Engineer: The target is an Hpt domain-containing protein from Gracilimonas, with this sequence: MGKIDLSYLENMSGGDNAMIVEMIELFLQETPLHLDNLKEADQNSQWNKVASEAHKIKPIMLYVGLSELNLVCKKIEDNAKGDQDPELSNELIKQLEAGYKDVSGDLETKIEELR

The starting design is a 94-residue minibinder: NAALRLLGRVSLVPLFQDSDGRFKVRMPDGTIASIRRQNDDPNVYVFDFVHDGRRYRAFGIVDPDDELVEFDEDDEDLDDDAPTGNLFVRDLDQ

Backbone model:
């Protein structure tokens, strides 16, 4: 699904591995909470909230280089602001969640390498 | 959770921008910091600021789809459902 790229975090941290670990751990802590909010809003057809939650997740994906998941977030947001197609919304959110699960394990491995 | 407290040097906080180009963030304790952008790079935000006597650095990726908010001069309770973006915030004094 997505390929991890930590160059942004390395640049912003000045190559400080302890800080990079903190940023990745924060990503892993926060993203599931945002995904849960997104799923709940989608299930309740709260389209304004679907758009706002997708908007929040979108830049977070880029911090670890997940440009494909960033694009999925944009599609979720655009649908919520436009056609409000419930089947498309649900499918895109499942795609986002599955993609996150794939990379979360890779990020946990990366944390152990950086310690 | 002791591990989370030890890793609390960095937070992910919502960023807001009004039509006048002013920036605000909701800090983890719920208070609002008014901040000024320190850099001209079109792709990244960098802020250095003081809040409640502590120094911070905030940074994040510029999203061209960021939404502007209206600031009520008397209202410091920003709507979290309409953030301009999200930033990492590091406490420089910790």
């Amino acid at each position: 699904m997505g390929k991890i790229d930590l160059s942004y975090l390395e640049n912003m941290s000045g190559g400080d591995n302890a800080m990079i670990v903190e940023m990745i751990e924060l990503f892993l802590q926060e993203t599931p909470l945002h995904l849960d909010n997104l799923k709940e809003a989608d299930q309740n057809s709260q389209w304004n909230k679907v758009a706002s939650e997708a908007h929040k997740i979108k830049p977070i994906m880029l911090y670890v280089g997940l440009s494909e998941l960033n694009l999925v977030c944009k599609k979720i947001e655009d649908n919520a602001k436009g056609d409000q197609d419930p089947e498309l919304s649900n499918e895109l959110i499942k795609q986002l969640e599955a993609g996150y699960k794939d990379v979360s394990g890779d990020l946990e491995t990366k944390i152990e390498e950086l310690r | 959770n002791a591990a989370l407290r030890l890793l609390g040097r960095v937070s992910l906080v919502p960023l807001f921008q009004d039509s006048d180009g002013r920036f605000k963030v909701r800090m983890p304790d719920g208070t609002i910091a008014s901040i000024r952008r320190q850099n001209d790079d079109p792709n990244v935000y960098v802020f250095d600021f003081v809040h409640d006597g502590r120094r911070y650095r905030a940074f994040g990726i510029v999203d061209p789809d960021d939404e502007l908010v209206e600031f009520d001069e008397d209202d410091e309770d920003l709507d979290d459902d309409a953030p301009t973006g999200n930033l990492f915030v590091r406490d420089l004094d910790q």

How does it sit?

Analyst: Its strands lie against the target's helices. Binder L12, F59, I61 and F88 cover a largely hydrophobic patch that includes target M12, M19, M23, L26, I60 and Y63, with salt bridges around the edge. All structures and binding outcomes here are computed, not measured.

Engineer: What do the first round's binder mutations, N86M and F88L, do?

Analyst: Predicted binding is stronger, making this the current lead. In strand 6, M86 trades asparagine's hydrogen bond to the target K56 backbone for packing on P59, while L88 keeps target M23 and Y63 but loses L26. Methionine plausibly suits the nonpolar proline, though neither mutation is isolated.

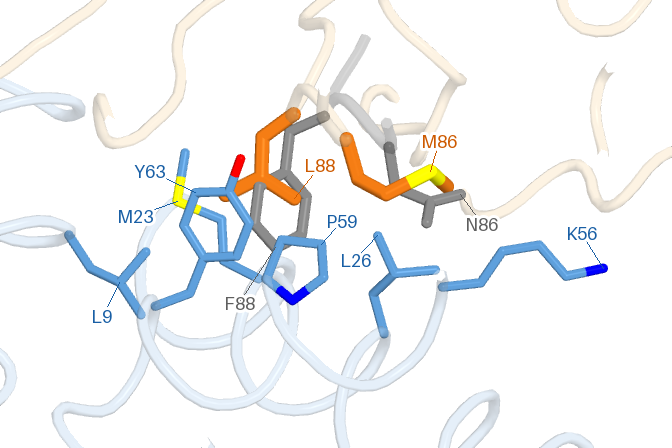
F88L and N86M near target M23, L26, P59 and Y63, with old side chains gray, new ones orange and target residues blue. Dashes in these pictures mark polar contacts in a single prediction; the description keeps to bonds found in a majority of the models.

Engineer: Next, V10G with F59V?

Analyst: Predicted affinity is far lower, and no reliable pose emerges. In the lead, V10 in strand 1 rests on target M19, and F59 in strand 5 on M12. Shrinking both probably leaves those methionines uncovered.

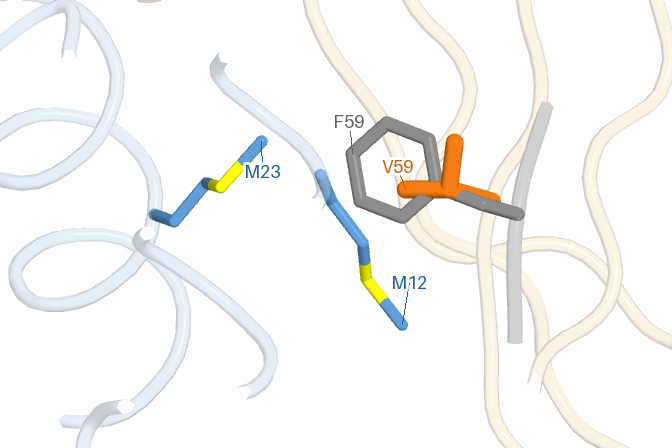
F59V, overlaid on the earlier pose, near target M12 and M23.

Engineer: What about L7R and L88D?

Analyst: A large predicted loss, with no settled placement. L7, in helix 1, has no steady contact to lose. The likelier cause is aspartate bringing a charge to where leucine meets target M23 and Y63.

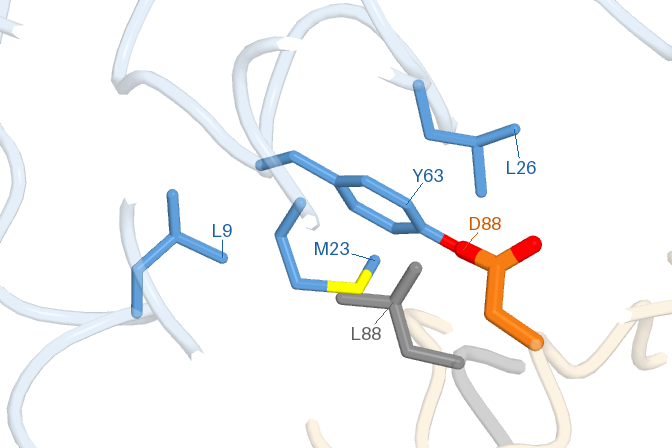
L88D near target M23, L26 and Y63.

Engineer: And A82N with R90Q?

Analyst: Predicted binding is about unchanged, so the lead stays. Loop position 82 only grazes the target either way. In strand 6, Q90 gives up arginine's salt bridge to target D16 but still packs on M19, suggesting that bridge is dispensable.

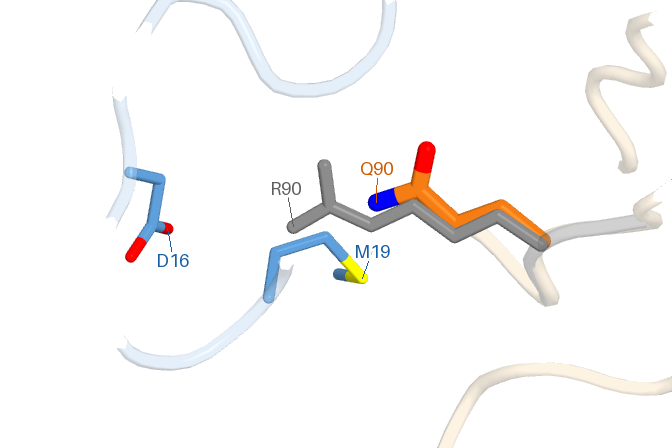
R90Q near target D16 and M19.

Engineer: How do M86I and R90E fare?

Analyst: They are computed to be strongly unfavorable, leaving the pose uncertain. Branched isoleucine may fit target P59 less well than flexible methionine, and glutamate could repel target D16.

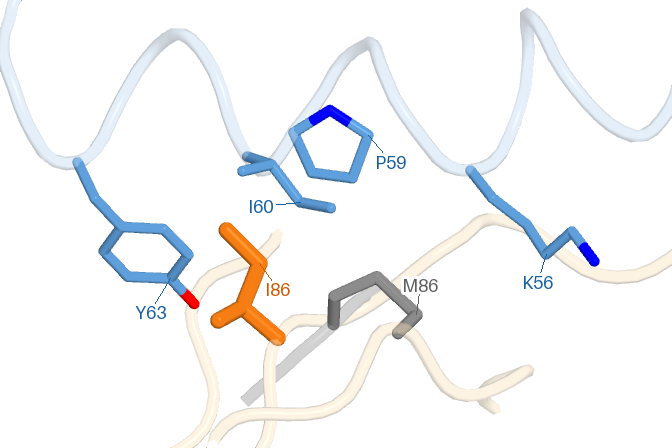
M86I, overlaid on the earlier pose, near target K56, P59, I60 and Y63.

Engineer: Suppose R90E comes with D18E instead?

Analyst: The modelled interaction gets weaker. The binder shifts, and position 90 loses both target D16 and M19. Position 18, in strand 1, makes no steady contact before or after. Since glutamine was tolerated at 90, the negative charge is the suspect.

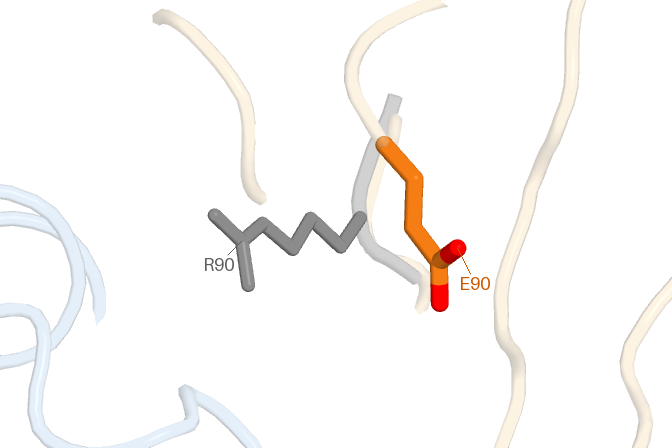
R90E, with the old binder overlaid on the new pose and no target residue close enough to draw.

Engineer: What comes of L12A and D63E?

Analyst: Predicted binding is much weaker, without a dependable pose. L12, in strand 1, packs against target I60, which alanine may be too short to reach. Loop residue D63 only brushes target K74, so its part is unclear.

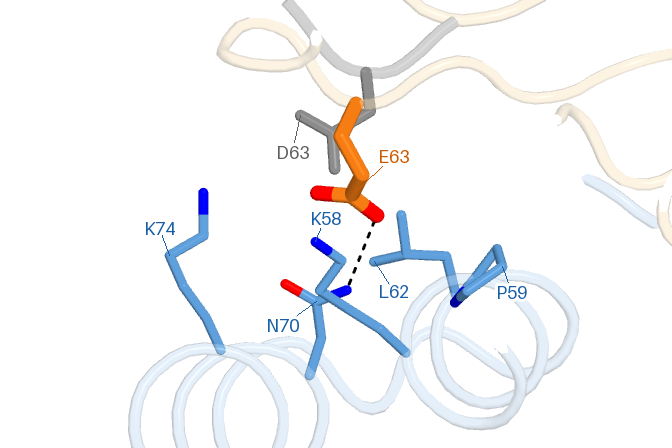
D63E near target K58, N70 and K74.

Engineer: And F59V paired with E67I?

Analyst: Another large predicted loss, with no convincing complex. E67I removes a loop charge that pairs with target K81 but also lies near the like-charged E77. Both F59V variants lose their pose, hinting that the ring against target M12 matters.

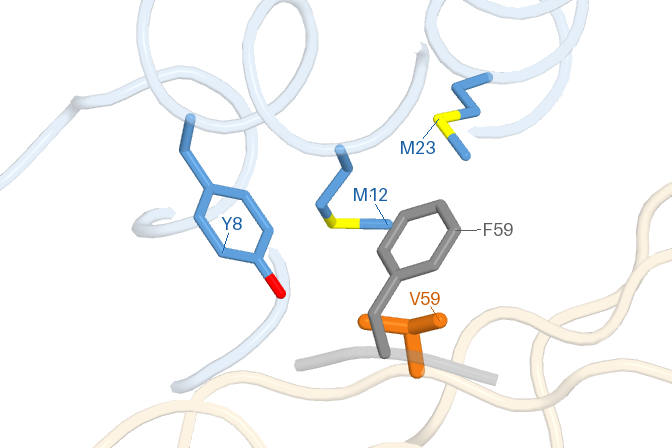
F59V near target Y8, M12 and M23.

Engineer: Where do R9D and G60I lead?

Analyst: To much lower predicted affinity. The binder moves, helix 1 loses the R9 salt bridge to target E22, and binder I61 leaves target Y8 and L62. Aspartate may repel E22, while isoleucine may crowd strand 5 where glycine skims target Y63.

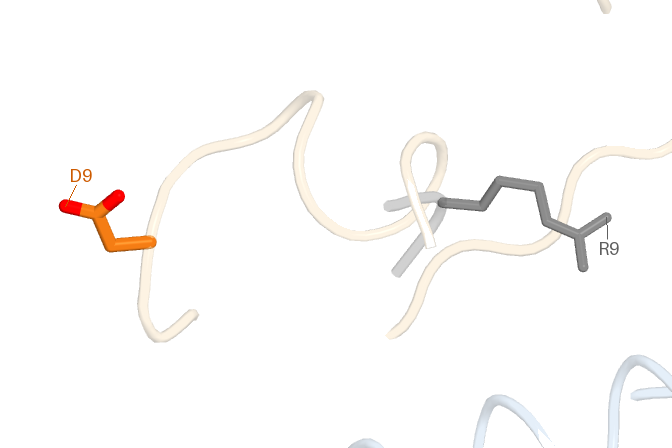
R9D, with the old binder overlaid on the new pose and no target residue near enough to show.

Engineer: What happens with V10I and E67K?

Analyst: The modelled interaction gets far weaker, and its geometry is unresolved. Lysine at 67 could repel target K81, glutamate's former partner. Isoleucine only slightly enlarges the side chain on target M19, so the contacts don't readily explain a loss there.

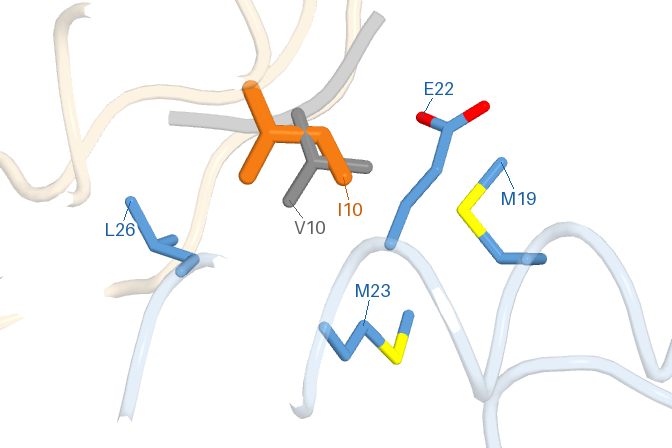
V10I, overlaid on the earlier pose, near target M19, E22, M23 and L26.

Engineer: How about D65E and L88A?

Analyst: That pair is computed to be very unfavorable, with no trustworthy pose. Loop position 65 keeps the charge that pairs with target K74, although its reach changes. Alanine at 88 probably leaves a gap over target M23 and Y63.

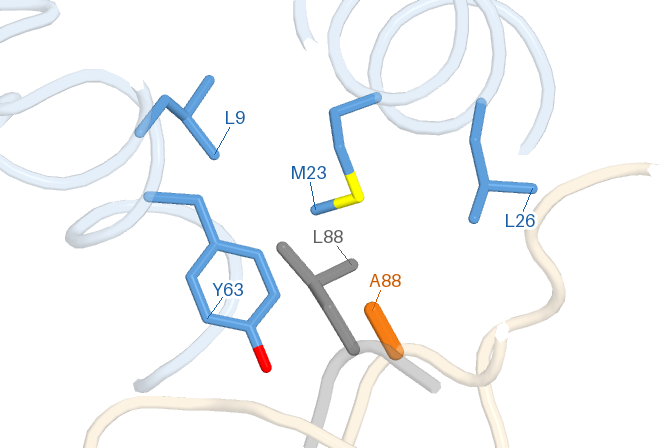
L88A near target M23, L26 and Y63.

Engineer: Then E67Q with L87T?

Analyst: Predicted binding is weaker. Q67 loses the salt bridge to target K81, while position 87, in strand 6, stays in marginal contact with Y63. The bridge may be worth more than relief from target E77's repulsion, though threonine could also contribute.

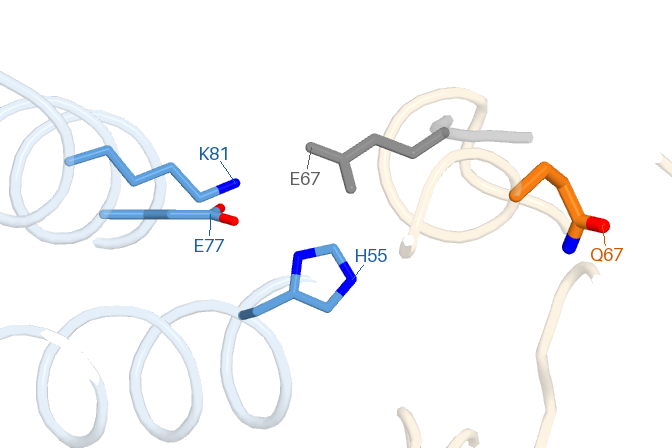
E67Q near target H55, E77 and K81.

Engineer: What do R9K and L12I give?

Analyst: A steep predicted loss, and no clear binding position. Both are conservative, so the contacts explain little. Perhaps the bridge to target E22 or the fit on I60 needs a precise shape.

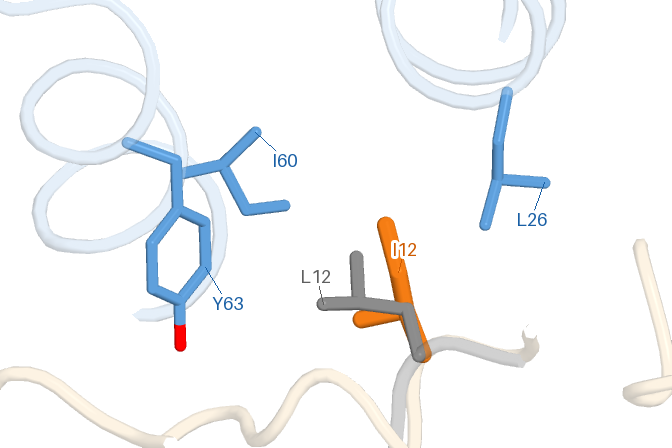
L12I near target L26, I60 and Y63.

Engineer: And V10W with L88M?

Analyst: The modelled interaction gets much stronger, and this becomes the current lead. Where valine reached only target M19, W10 covers M19, E22, M23 and L26 and hydrogen-bonds to E22. M88 keeps target M23 and Y63, adding L26, F27 and a backbone hydrogen bond to Y63. A broad ring and a flexible nonpolar chain appear to fill the patch more completely, but their shares can't be separated.

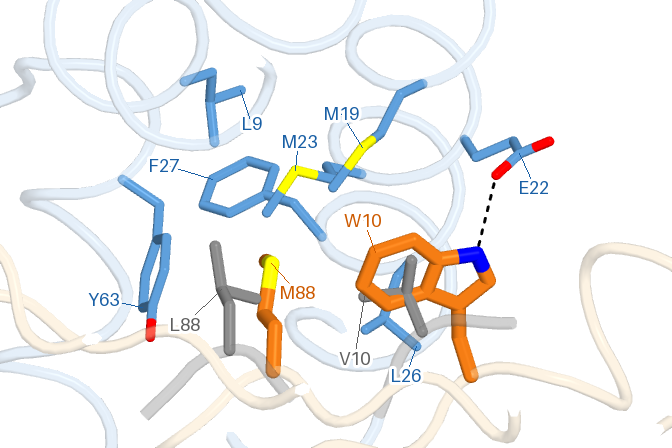
L88M and V10W near target M19, E22, M23, L26, F27 and Y63.

Engineer: From there, D41G and M88K?

Analyst: Predicted affinity falls sharply, and the pose is in doubt. Glycine removes a loop side chain that can hydrogen-bond to target N11. Lysine resembles methionine in length but would probably bury a charge among target M23, L26 and F27.

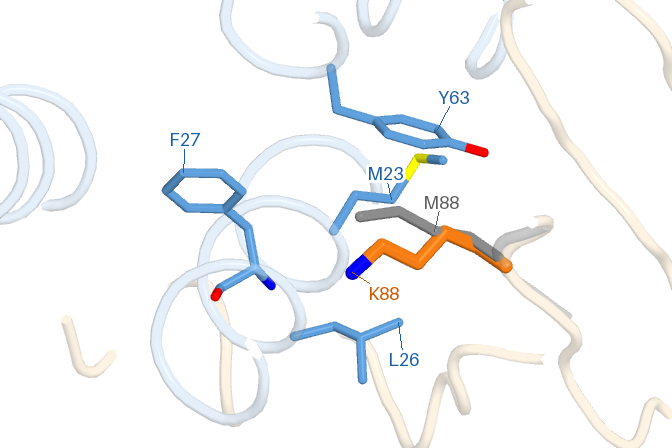
M88K, overlaid on the earlier pose, near target M23, L26, F27 and Y63.

Engineer: What of D81N and M88Y?

Analyst: Predicted binding is far weaker, with no credible pose. Neutralizing loop residue D81 forfeits its salt bridge to target K56, though it should ease repulsion from E53. Phenylalanine fitted at 88 in the start, so tyrosine's hydroxyl, or crowding beside binder W10, may matter more than the ring itself.

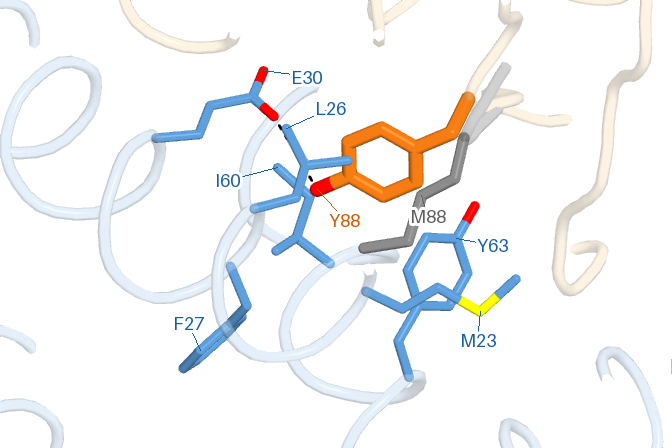
M88Y near target M23, L26, F27 and Y63.

Engineer: And L6F with F59Q?

Analyst: A large predicted loss. Position 6, in helix 1, has no steady contact either way. Q59 retains target M12 and the backbone hydrogen bond to Y63 but loses M19 and M23, suggesting that a polar amide cannot replace the ring.

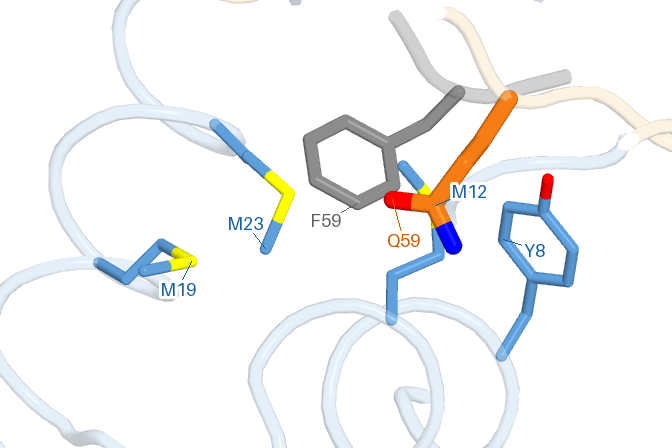
F59Q near target Y8, M12, M19 and M23.

Engineer: Which design is best overall?

Analyst: The one from round 14, carrying V10W, N86M and F88M. Its predicted binding is far stronger than the start's, and its modelled interface is confident. Its sequence is: NAALRLLGRWSLVPLFQDSDGRFKVRMPDGTIASIRRQNDDPNVYVFDFVHDGRRYRAFGIVDPDDELVEFDEDDEDLDDDAPTGMLMVRDLDQ

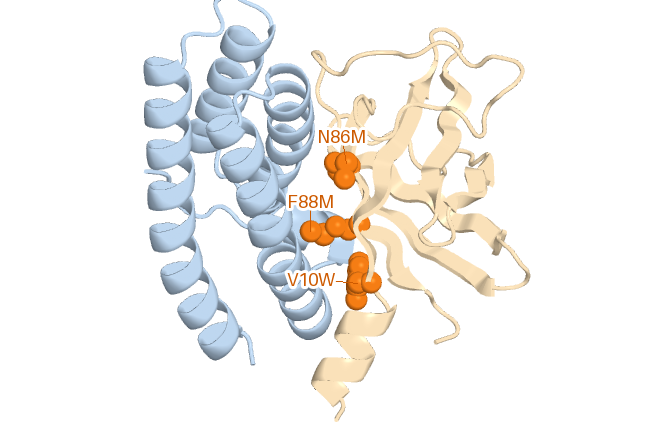
The final complex, with the target pale blue, the binder pale orange and side chains that differ from the start as orange spheres.

Engineer: So what does this target want from a binder?

Analyst: The predictions favor broad hydrophobic coverage. That means binder W10 and F59 over target M19 and M23, flexible M88 against M23, L26, F27 and Y63, and M86 on P59 and I60. Binder L12 and I61 extend that surface, and backbone hydrogen bonds from positions 59, 86 and 88 hold target Y63. At the rim, the favored design keeps D41 by target N11, D65 by K74 and D81 by K56, while position 90 appears to accept arginine or glutamine.

They disfavor small or polar replacements at 59 and 88, shrinking 10 or 12, acids at 9 or 90, and removing the acid at 67. Because every mutation came with a partner, these single-position preferences remain inferences.